Substitutions in a minibinder against RNase P/RNase MRP subunit p29

The target is RNase P/RNase MRP subunit p29 from Thermoproteus.

Target sequence: MSCWDLLGRRVKAVNCSHEAEGLVVGESREALYILRGARVALVPKRLCDFIDLDRAVLIKGIYLAGYRDVRLLSDRCLSLSEKGKGG

Starting binder sequence: SHYESMLYLIDNAPEPEDILPDLQVFYQSLVSENPKSSKELEKLYNELMKKVNKIIKESKKKSKKEVKREFKKEFIKFYNESMKAIKKNQ

The predicted pose of the binder on its target:
Amino acid sequence: MSCWDLLGRRVKAVNCSHEAEGLVVGESREALYILRGARVALVPKRLCDFIDLDRAVLIKGIYLAGYRDVRLLSDRCLSLSEKGKGG
Amino acid sequence: SHYESMLYLIDNAPEPEDILPDLQVFYQSLVSENPKSSKELEKLYNELMKKVNKIIKESKKKSKKEVKREFKKEFIKFYNESMKAIKKNQ
């Protein structure tokens, strides 16, 4: 599971047959919505991997599956961003 | 393509209701690209959603494979009818 929030990031779909590069404008449990030009590409998370072009990071699509809120608000992700160490 | 993405999602989503937002995005993209056909596309989409909602409601009585097959059949029918409608307005 990835702590990466891709919303508003420029990404490129790779390791799949999709040719989508652009701004992430949304997601569902199973798909990432990438705006390329005037068209929104619907890219299955489980089929593709994604390069965050702003950070030069490869993110495996299978780790993005699931609802965005559950992914980003997990204890692991909250611990990395806000809470210090616990005993 | 959007069409190939939807076929993949129908075949591979854990539950059929998980892809309903994706189906809506697919429809919205289709209308956005074909505004002259928007009224007929809306009619076709409403017909599709009636059938998909029934498939989901009855899904507990069927295997997941059977549910996916029925969903896919209705989606393909919707897509083919939509392409015919778009072609008429070109």

All structures and binding outcomes described here are computed, and none has been measured.

Grafting H2->F onto the starting design, the first parent, loosens its predicted grip on the target. In the binder's first helix, H2 hydrogen-bonds to the backbone of target V40 and rests against A41. Phenylalanine lies against target L42 instead, and its nonpolar ring probably cannot repay the lost hydrogen bond.

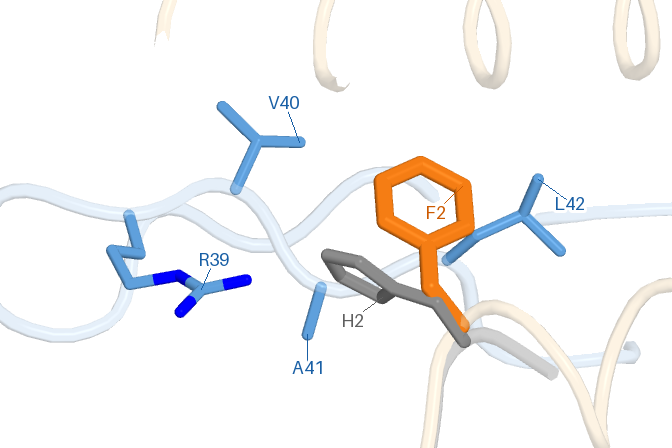
H2->F beside target R39, V40, A41 and L42, with the old side chain gray, the new one orange and target residues blue. Dashes in these pictures mark polar contacts in a single prediction; the discussion ignores those that don't recur across predictions.

D18->Q, in the second helix, is a probable impairment. Binder D18 forms a salt bridge with target R29, although it also lies near the like-charged E30. The mutant cannot be placed reliably on the target, suggesting that the attraction to arginine outweighs the repulsion.

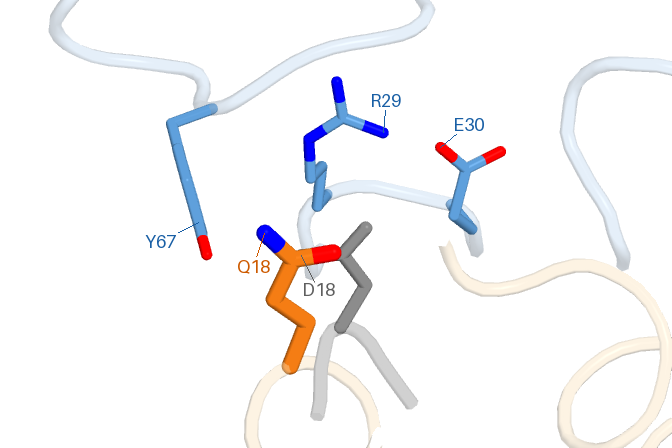
D18->Q with target R29, E30 and Y67.

Taken together, S5->G/Q28->E are predicted to disfavor binding strongly. In the first helix, binder S5 hydrogen-bonds to target H18 and the L42 backbone and touches L42 and P44, whereas binder Q28 has no consistent partner. No dependable binding mode remains. Losing the serine hydroxyl is a plausible cause, but the pair does not isolate it.

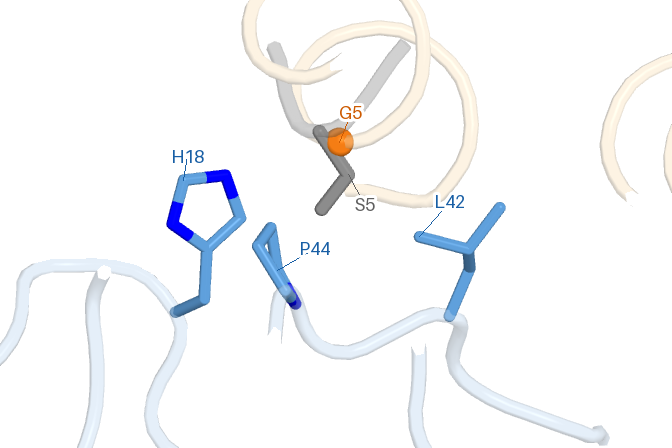
S5->G with target H18, L42 and P44.

If D22->Y is applied to the binder, predicted binding falls sharply. D22, on the second helix, hydrogen-bonds to target S28 and Y33, and the mutant has no well-defined position on the target. A bulky ring probably cannot replace a short carboxylate between these two hydroxyls.

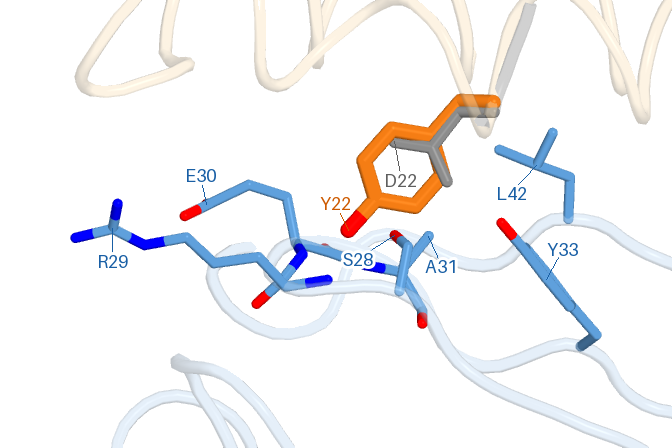
D22->Y laid onto the parent's pose, near target S28, Y33 and L42.

With A13->Y, the binder is expected to be on par with the parent. Binder A13, in the loop between the first two helices, only grazes target E30, and tyrosine finds no lasting partner. Other contacts shift, but the ring itself seems to contribute little.

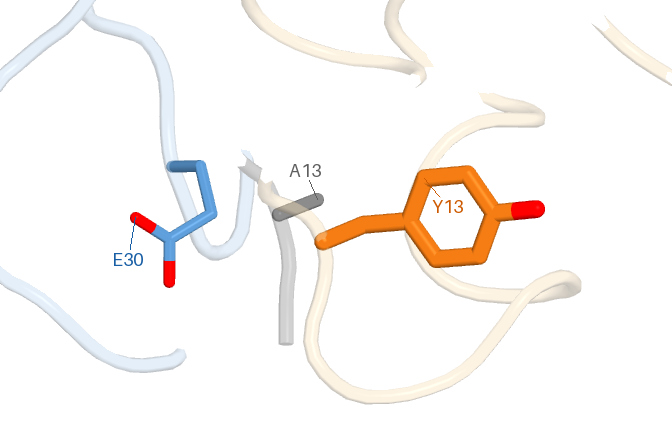
A13->Y beside target E30.

Introducing E33->K leaves the modelled grip about unchanged. Binder E33, in the second helix, lies against target R39 and forms a salt bridge with it. Lysine keeps the packing while bringing like charges together, which suggests that the salt bridge is dispensable.

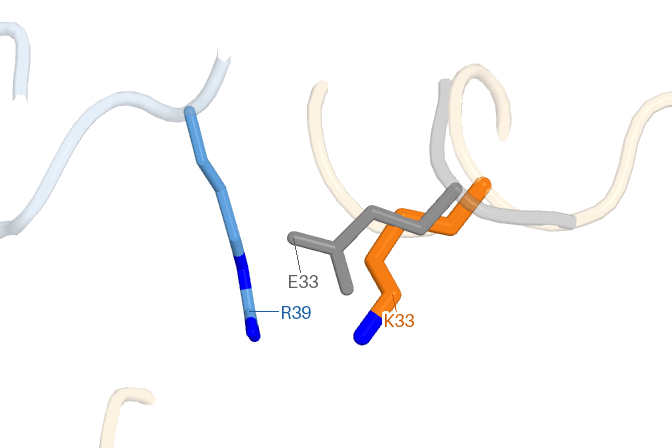
E33->K beside target R39.

L9->M/D22->E is a probable impairment, and a large one. In the parent, L9 of the first helix contacts target E30 and P44, while D22 bonds to target S28 and Y33. The mutant yields no trustworthy complex. Glutamate keeps the charge, so its extra length may be at fault, although methionine could also contribute.

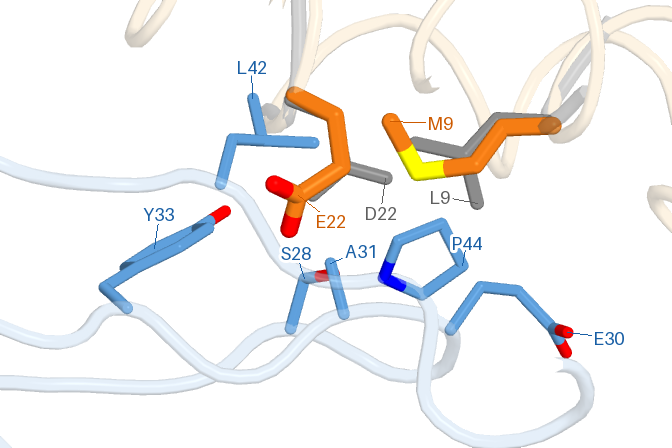
L9->M/D22->E laid onto the parent's pose, near target S28, E30, Y33 and P44.

Taken on its own, S5->L is predicted to disfavor binding. Leucine still touches target L42 and P44 but cannot make serine's hydrogen bonds to H18 and the L42 backbone. Binder H2 also loses its bond to target V40. This site appears to need a small polar group.

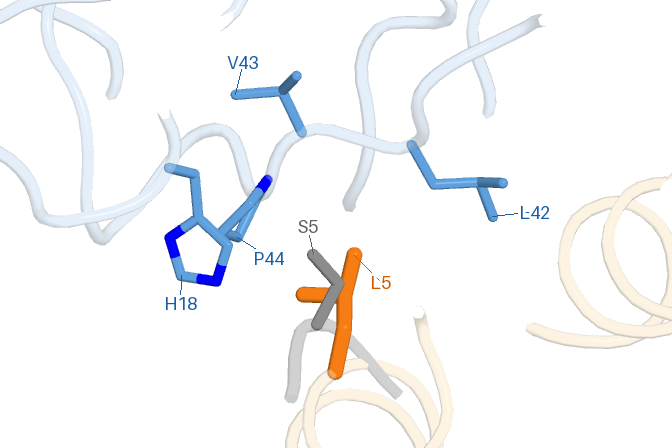
S5->L with target H18, L42, V43 and P44.

If E33->R is applied, computed binding stays roughly flat. Like lysine, arginine gives up the salt bridge but still lies against target R39. A long side chain of either charge seems acceptable in this parent.

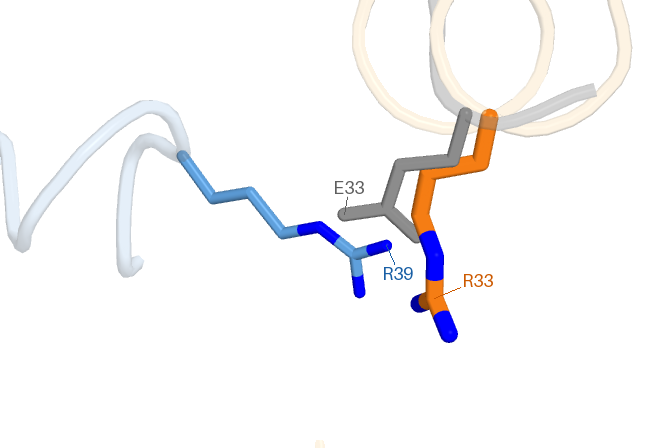
E33->R beside target R39.

With P14->V, the mutant is expected to bind better than the parent. This loop residue moves its contact from target E30 to R29. Binder L9 also gains target A31, and binder D18 both touches and hydrogen-bonds to target Y67. That bond appears in earlier neutral mutants too, so the added packing, perhaps allowed by a less constrained loop, is the likelier explanation. This mutant becomes the parent.

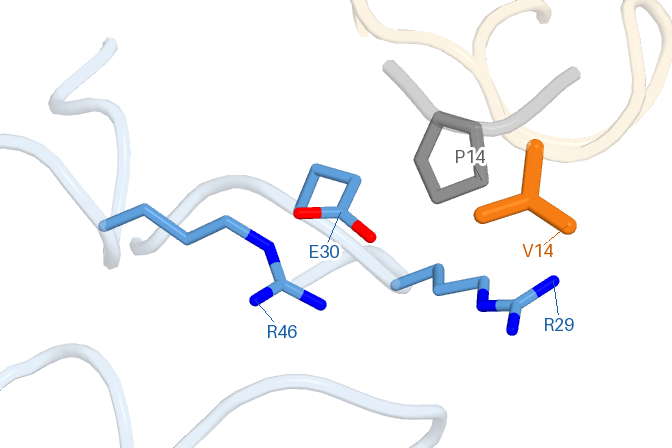
P14->V with target R29, E30 and R46.

Grafting E33->I onto the new parent loosens its predicted grip. Binder E33 here packs against target R39 without a salt bridge, and isoleucine hardly reaches that residue. Its shorter, branched, uncharged side chain may be a poor match for the arginine.

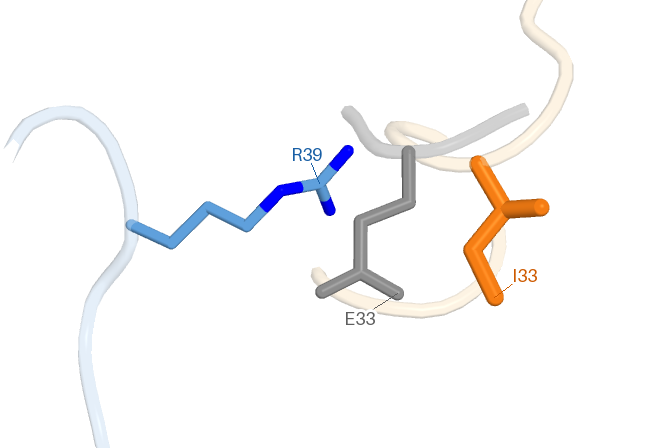
E33->I beside target R39.

V25->A/F26->L, in the second helix, is a probable improvement. Alanine keeps valine's contact with target Y33, and leucine brushes target L42 where phenylalanine has no steady partner. The backbone of binder P21 gains a hydrogen bond to target Y33, and binder S29 and H2 gain packing against target V40 and R39, respectively, although binder L9 leaves target P44. Smaller side chains may let the helix settle closer. Neither substitution can be credited alone, and both are carried forward.

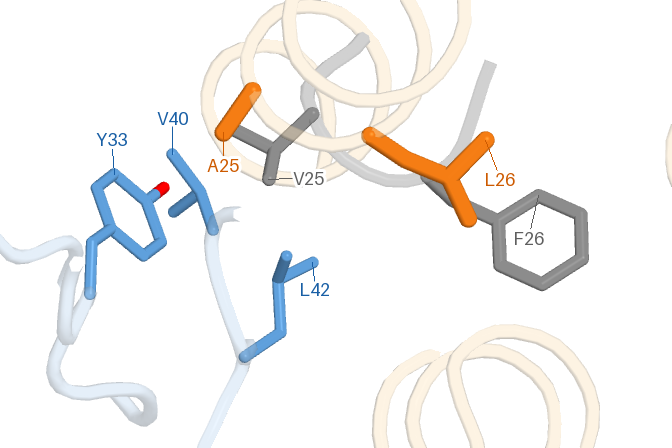
V25->A/F26->L with target Y33, V40 and L42.

Taken together, D18->Y/E33->D are predicted to disfavor binding strongly. Tyrosine still touches target R29 but loses the salt bridge and the contacts with Y67, and binder V14 parts from R29 as well. Binder D33 gains a salt bridge to target R39 but lacks glutamate's packing on A38 and R39. Earlier mutants make either loss a credible cause.

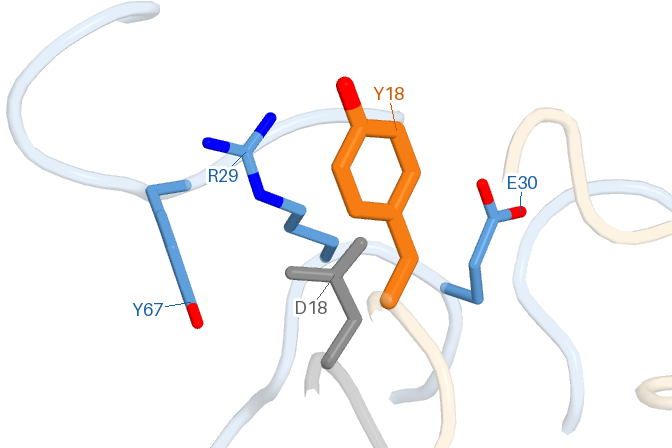
D18->Y with target R29, E30 and Y67.

If H2->E/S29->Q is applied, modelled binding stays about level. Binder position 2 trades a hydrogen bond to the backbone of target V40 for one to that of L42, and its packing moves from R39 to A41. In the second helix, glutamine preserves serine's backbone bond and packing with target V40. The exchanges may simply balance, and the parent is retained.

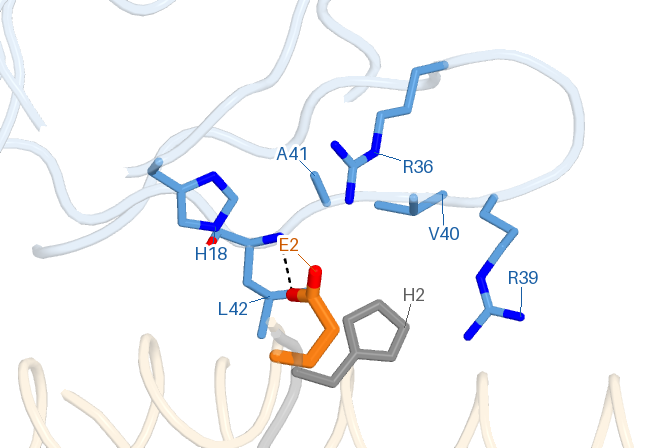
H2->E with target R39, V40, A41 and L42.

With E33->Q, the mutant is expected to bind far more poorly than the parent. Binder E33 now rests against target A38 and R39, whereas the mutant has no reliable placement. Glutamine is nearly the same size, so packing does not explain the result. Charge may matter, though positive residues are tolerated in the starting design.

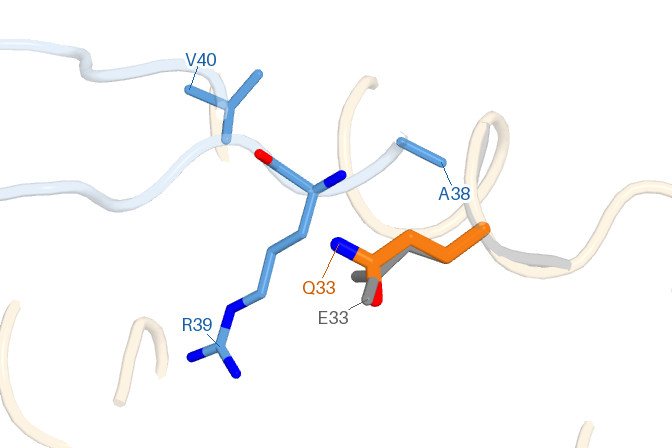
E33->Q laid onto the parent's pose, near target A38, R39 and V40.

Introducing D18->Y/D22->I greatly loosens the predicted grip. The pair removes both carboxylates that engage target R29, Y67, S28 and Y33, and no convincing complex emerges. This polar patch probably suits neither replacement, although their effects cannot be separated.

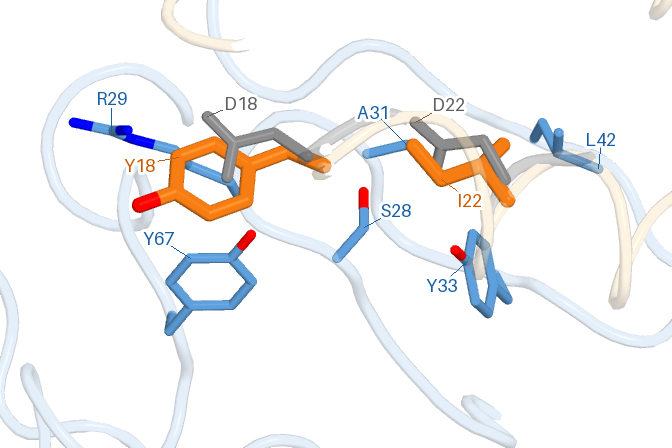
D18->Y/D22->I laid onto the parent's pose, near target S28, R29, Y33 and Y67.

D22->V/S29->F is predicted to be a severe impairment. Binder D22 hydrogen-bonds to target S28 and Y33, and binder S29 to the backbone of target V40. Neither new side chain can make such bonds, which may explain why the mutant's position on the target is unresolved.

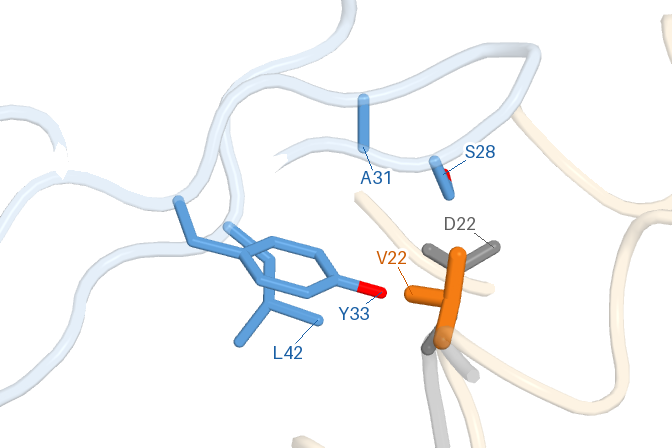
D22->V with target S28, A31, Y33 and L42.

Taken on its own, H2->N is predicted to favor binding strongly. Histidine touches target R39 and hydrogen-bonds to the V40 backbone. Asparagine keeps that bond, adds others to target R39 and the L42 backbone, and packs against L42. Its compact amide both donates and accepts hydrogen bonds, which probably suits the exposed backbone of this strand. This mutant becomes the parent.

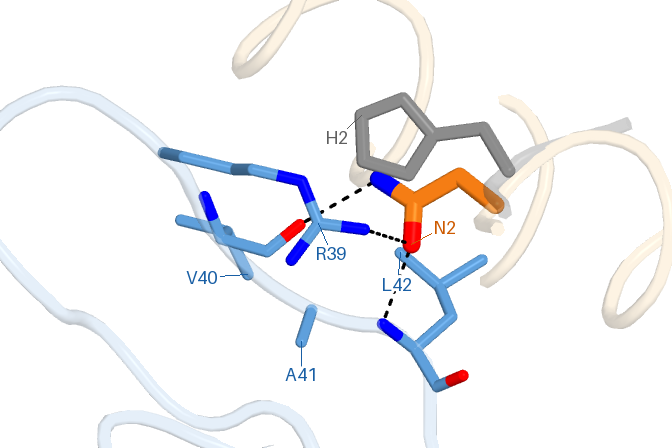
H2->N with target R39, V40, A41 and L42.

If V14->K is applied, computed binding stays roughly flat. Lysine lies against target R29 as valine does, despite the like charge, so its aliphatic stem may supply what this loop position needs. The parent keeps valine.

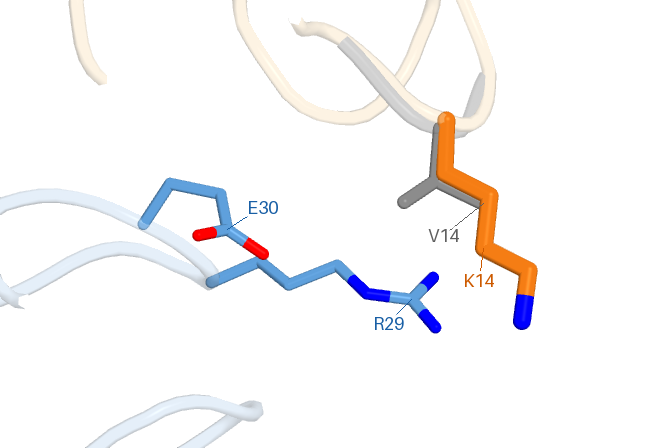
V14->K with target R29 and E30.

The best design overall carries H2->N/P14->V/V25->A/F26->L. Its interface is confidently modelled, and it is predicted to bind far better than the starting design.

Final binder sequence: SNYESMLYLIDNAVEPEDILPDLQALYQSLVSENPKSSKELEKLYNELMKKVNKIIKESKKKSKKEVKREFKKEFIKFYNESMKAIKKNQ

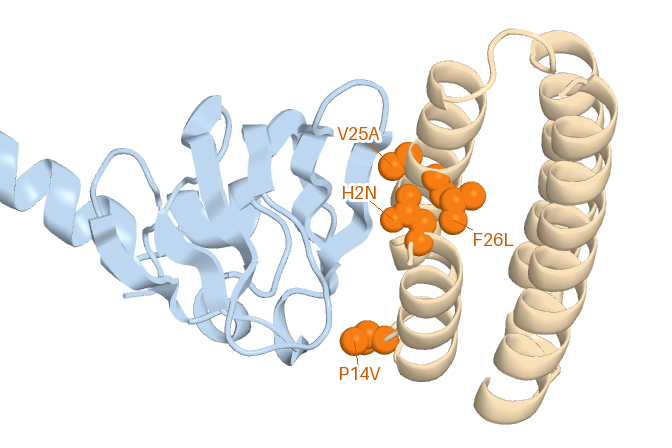
The final complex, with the target pale blue, the binder pale orange and side chains that differ from the start as orange spheres.

The predictions favor a binder that meets the target strand from R39 to L42 with compact hydrogen-bonding side chains. Asparagine does best at binder position 2, and serine at position 5, where it also reaches target H18. Binder S29 and S32 add bonds to the backbone of target V40 and A38. Alongside them, binder Y8 covers target P44 and L47, and binder L9 covers target E30 and A31, although neither is varied alone.

On the second helix, the predictions favor aspartate at position 18, facing target R29 and Y67, and at position 22, facing target S28 and Y33. They also favor the smaller pair A25 and L26, and valine or lysine at loop position 14 against target R29. Binder position 33 is safest as glutamate, with lysine and arginine tolerated in the starting design. The changes to avoid are nonpolar replacements at binder positions 2 and 5, loss of charge at 18 or 33, and replacement of D22, since every mutant that alters it is predicted to bind far worse.